# Shaping a minibinder for 4-diphosphocytidyl-2-C-methyl-D-erythritol kinase

The target is 4-diphosphocytidyl-2-C-methyl-D-erythritol kinase from Pseudomonadota.

Target sequence: MQEASGLAPAPLPFQGRAMSLRETAYAKINLALHVRRRRDDGYHELETLFAFVDAGDELTAKPAPADSLRVFGEFGGALDDPFGNIVAKALGTLPHGEGWAVTLEKHLPVAAGLGGGSADAGAVFRMVERSHGLPADWHARAARLGADVPACVESAACIGRGTGTELEPIPNDLAGTPVLLVNPRIPLATGPVFKAWDGVDRGALEGATAREVAFAGRNDLEAPALSLVPEIGAVLVTLRQTGGWLTRMSGSGATCFALYDTPEQRDLAQAAMPPSWWTLGGALR

Starting binder: SKKEELEKVKKKAKELEEKGLVKVLNIIIIEKIEDTLRITYEIAIQDPETGEYTNTTIIIEKPR

Every structure and every effect on binding here is a computational prediction, not a measurement.

## The binder's second strand and helix

Does Tyr41Gln make a stronger or weaker binder than the starting design, our first baseline? Weaker, by prediction. The binder's Tyr41, on its second strand, rests against target Pro82 and Phe83. With glutamine, the binder finds no reliable placement, perhaps because a polar amide is a poor substitute for a ring against these nonpolar residues.

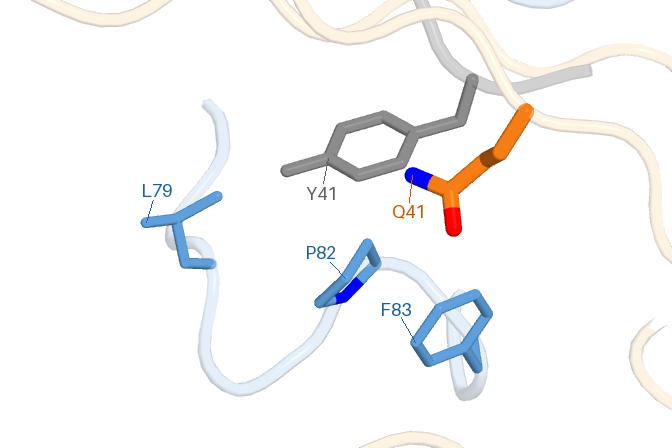
Tyr41Gln near target Leu79, Pro82 and Phe83, with the old side chain gray, the new one orange and the target's residues blue. Here and below, any dashes link polar atoms that lie close in one sampled model; only those that persist from model to model count as bonds in the text.

What is the verdict on Val9Leu? It is predicted to be detrimental. Val9, in the binder's helix, has no consistent contact with the target, yet leucine leaves the docking uncertain. The contacts do not explain why, and the baseline stands.

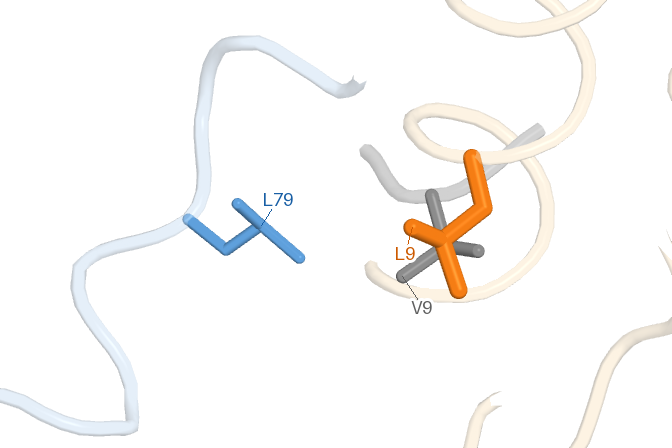
Val9Leu near target Leu79.

## The binder's third and first strands

Does Asn55Pro+Thr56Ile give the target a stronger partner? Yes, a stronger one is predicted. On the binder's third strand, position 55 only grazes target Asp67 before and after. Thr56 brushes target Asp67 and Ala88, whereas Ile56 settles against both and against Ser68. Isoleucine suits a strand and adds nonpolar surface, a plausible benefit, though neither replacement is tested alone. Both enter the baseline.

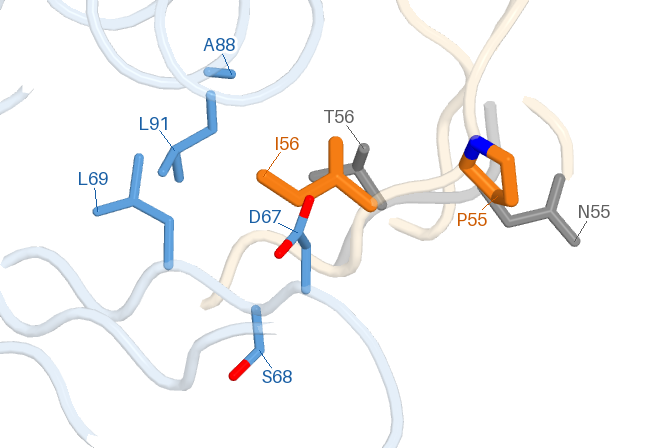
Asn55Pro+Thr56Ile near target Asp67, Ser68, Leu69, Ala88 and Leu91.

Is it true that Ile30Glu would impair recognition of the target? No, recognition is predicted to improve. Neither residue at this first-strand position holds a contact with the target, although the binder's Tyr41 picks up packing against target Phe83 in this model. The effect is presumably indirect, and Glu30 is carried forward.

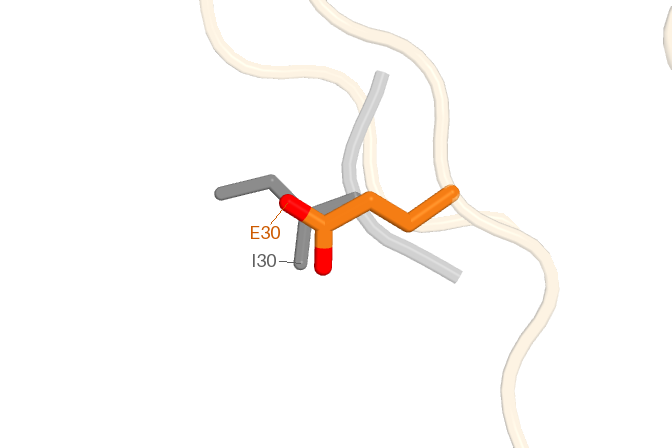
Ile30Glu, with no target residue close enough to draw.

Is the Ile56His+Lys62Arg variant stronger or weaker than the baseline? Much weaker, the prediction says. In the baseline, Ile56 lies against target Asp67 and Ala88, and Lys62 skims target Gly77. The variant has no dependable binding position. A polar, flat histidine may fit badly where isoleucine sat, but the trial cannot separate the two replacements.

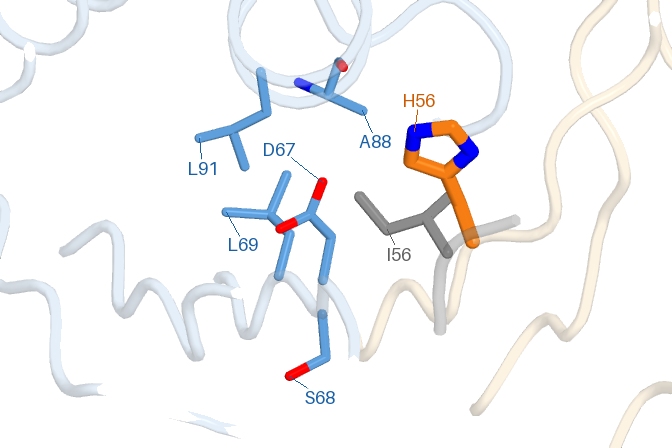
Ile56His near target Asp67, Ser68, Leu69, Ala88 and Leu91.

How should we judge Leu16Ile+Pro55Glu+Ile58Leu? As detrimental in the model. The replaced positions keep their target partners: 16 meets Phe83, 55 grazes Asp67, and 58 meets Leu69 and Pro82. Elsewhere, the binder's Val24 takes over from Val22 against target Phe83. Altered branching or a glutamate near an aspartate could matter, but the contacts identify no cause.

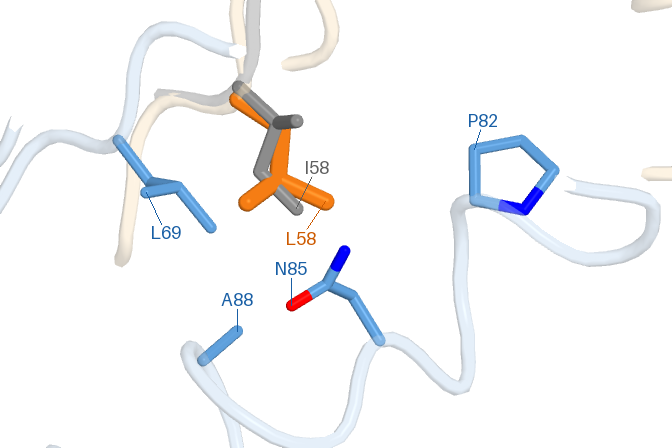
Ile58Leu near target Leu69, Pro82, Asn85 and Ala88.

## Along the target's strand edge and adjoining loop

Does Tyr41Gln offer a stronger partner on the present baseline? No, a weaker one is expected. Gln41 keeps target Pro82 but loses Phe83. The binder's Lys12 also leaves that ring for target Asp81, while its Lys8 forms a salt bridge with target Asp80. The new charge pair apparently cannot repay the lost packing.

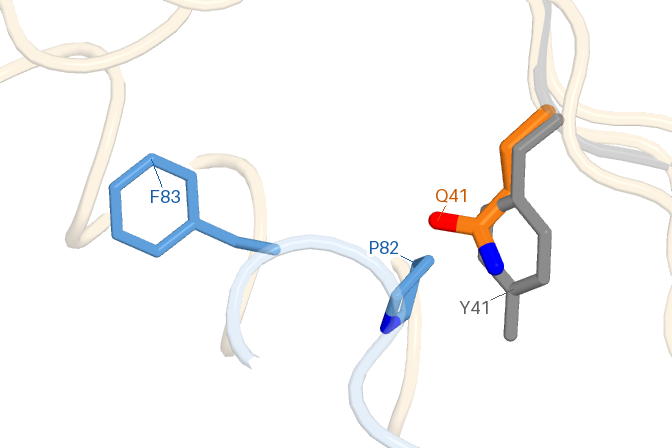
Tyr41Gln near target Pro82 and Phe83.

Would Ile60Lys+Lys62Arg impair recognition? Yes, it is predicted to. Ile60, on the binder's third strand, touches target Val71 and Pro82, while Lys60 retains only Val71. Position 62 still just brushes target Gly77. Putting a charge at a nonpolar contact is the likelier problem, though Arg62 may contribute.

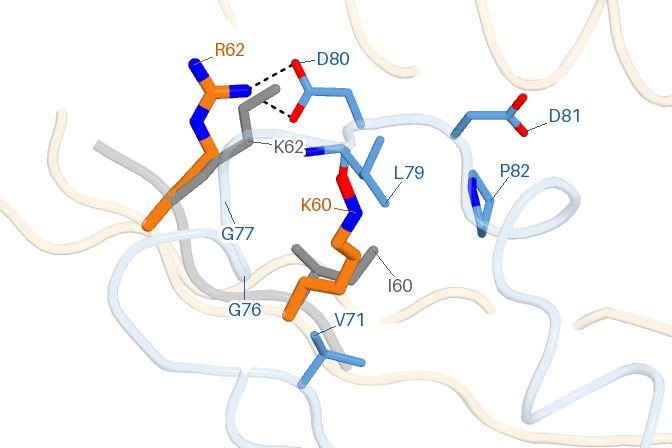
Ile60Lys+Lys62Arg near target Val71, Gly76, Gly77 and Pro82.

Is Lys12Arg+Leu16Tyr+Thr54Ser a stronger or weaker binder than the baseline? Stronger, as computed. In the binder's helix, Arg12 keeps lysine's contact with target Phe83 and adds packing and a salt bridge with target Asp81. Tyr16 replaces leucine with an aromatic ring against that same phenylalanine. On the third strand, Ser54 touches target Gly92 more faintly than threonine, and Thr57 loses its packing against target Ser68.

The helix replacements look well matched to an acid and a ring, but the credit belongs to the set. All three join the baseline.

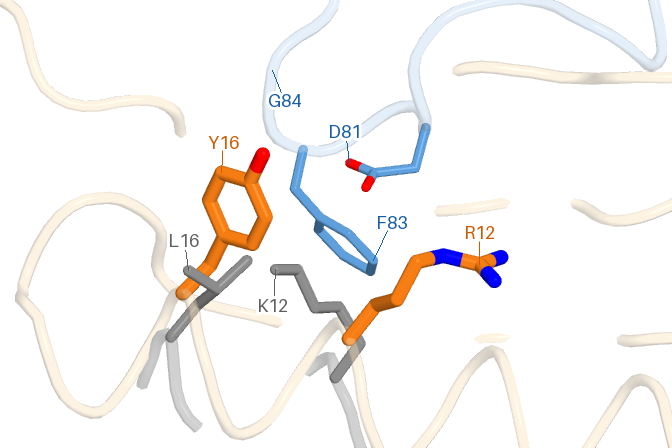
Lys12Arg+Leu16Tyr near target Asp81, Phe83 and Gly84.

What should we make of Ile28Asp? It is predicted to be about neutral. Neither side chain at this first-strand position engages the target steadily, which may be why a charge is tolerated. The baseline keeps Ile28.

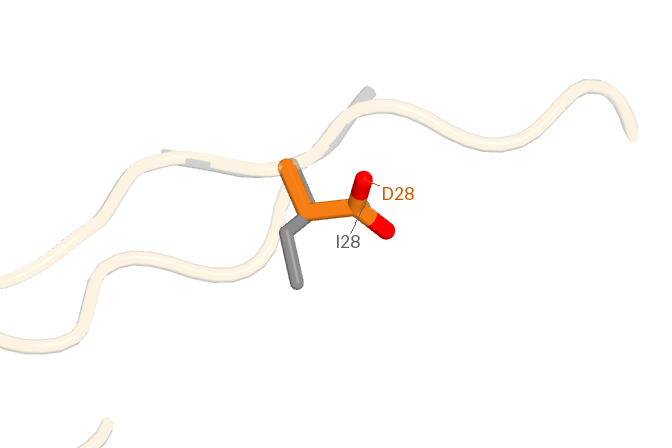
Ile28Asp, with no target residue near enough to show.

## Around target Pro82 and Phe83

Does Lys8Arg+Tyr41Gln give the target a stronger partner? No, the prediction is a far weaker one. In the binder's helix, Arg8 makes a salt bridge with target Asp80, where lysine had no lasting contact. Gln41 hydrogen-bonds to the backbone of that aspartate and keeps target Pro82, but loses Phe83. Again, polar gains seem not to replace aromatic packing, though the contacts leave the size of the drop unexplained.

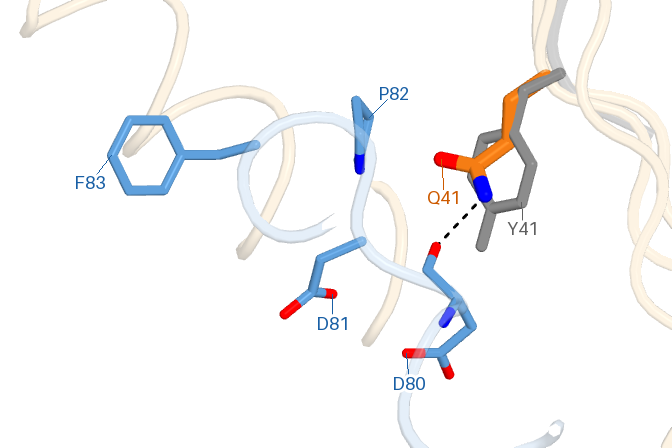
Tyr41Gln near target Asp80, Asp81, Pro82 and Phe83.

Is it true that Val9Leu+Tyr41Gln would impair recognition? True, according to the model. Val9 only grazes target Phe83, and Leu9 leans on target Pro82 instead. Gln41 keeps that proline but loses the phenylalanine. The binder's Val24 and Ile45 reach target Phe83 and Ala88 respectively, while its Ile58 leaves target Pro82. This reshuffling evidently does not rescue two replacements that each fared poorly alone.

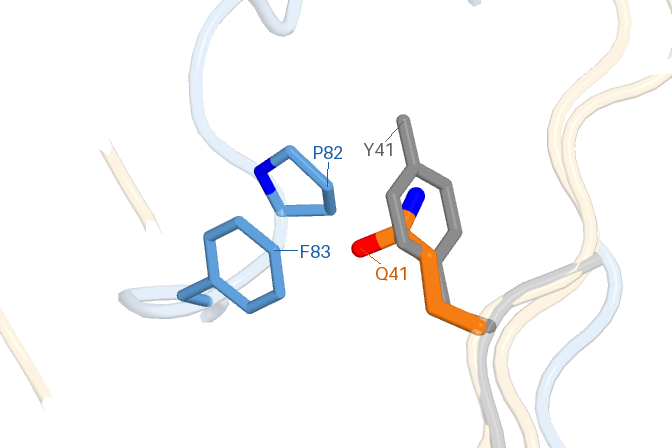
Tyr41Gln, from the Val9Leu+Tyr41Gln variant, near target Pro82 and Phe83.

Is the Glu34Gly+Tyr41Gln variant stronger or weaker than the baseline? It is modelled as weaker. Position 34, in a binder loop, has no stable target contact either way. Gln41 now holds neither target Pro82 nor Phe83, although the binder's Ile45 gains target Ala88. Losing tyrosine is the probable cause, with glycine's part unresolved.

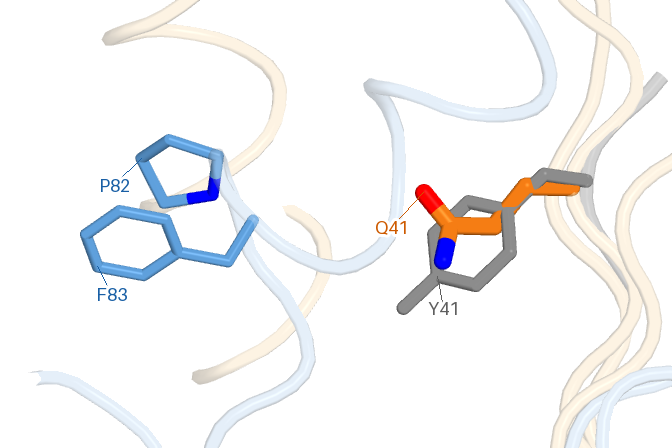
Tyr41Gln, from the Glu34Gly+Tyr41Gln variant, near target Pro82 and Phe83.

What is the verdict on Ala13Trp? Detrimental, by prediction. Ala13, in the binder's helix, sits against target Phe83, whereas tryptophan meets target Pro82. The binder's Arg12, Tyr41 and Ile43 all lose Phe83 too. The bulky indole probably crowds the space that alanine leaves for the target's ring.

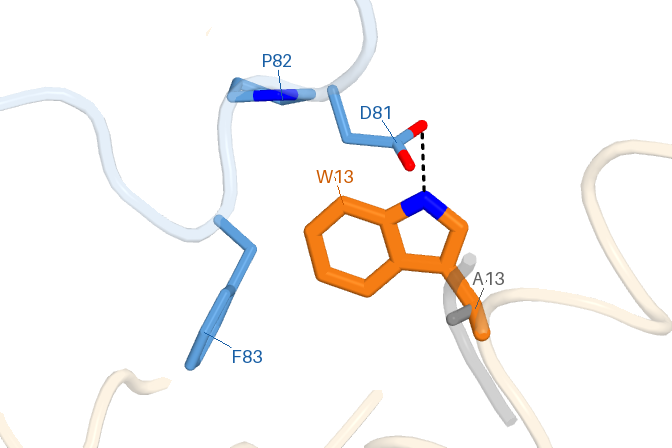
Ala13Trp near target Asp81, Pro82 and Phe83.

## The whole interface

The best design carries Lys12Arg+Leu16Tyr+Ile30Glu+Thr54Ser+Asn55Pro+Thr56Ile. It is predicted to bind far better than the starting design, with a confidently modelled interface.

Final binder: SKKEELEKVKKRAKEYEEKGLVKVLNIIIEEKIEDTLRITYEIAIQDPETGEYSPITIIIEKPR

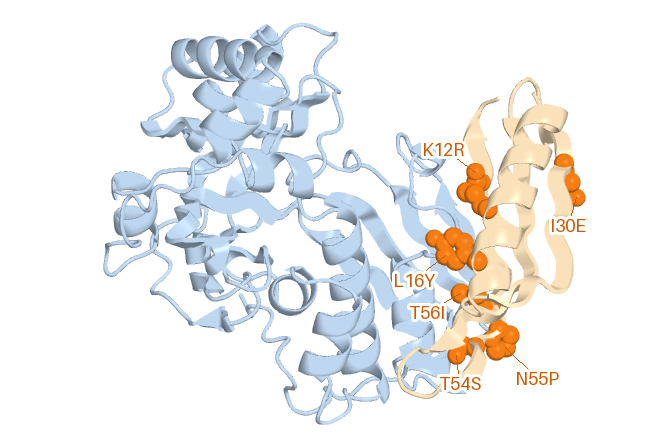
The final complex, with the target pale blue, the binder pale orange and side chains that differ from the start as orange spheres.

What does this target want from a binder? The predictions favor a snug pocket for target Phe83, formed by the binder's Arg12, Ala13, Tyr16, Val22, Tyr41 and Ile43. They favor a small side chain at 13 and tyrosine at 41, which also covers target Pro82. Arginine at 12, paired with target Asp81, and tyrosine at 16 are supported as part of a set.

They also favor a third strand that pairs with the target's backbone, through binder Thr57 with target Asp67 and Leu69, and binder Ile59 with target Leu69 and Val71. Isoleucines at binder positions 56, 58 and 60 supply the nonpolar packing alongside. The binder's Glu49 and Glu61 form salt bridges with target Arg144 and Arg70 respectively, though neither is tested. Away from the interface, glutamate is preferred to isoleucine at binder position 30.

The predictions argue against glutamine at binder position 41, tryptophan at 13 and leucine at 9, and less certainly against histidine at 56 or lysine at 60. Above all, they discourage giving up packing on target Phe83 for polar contacts with target Asp80.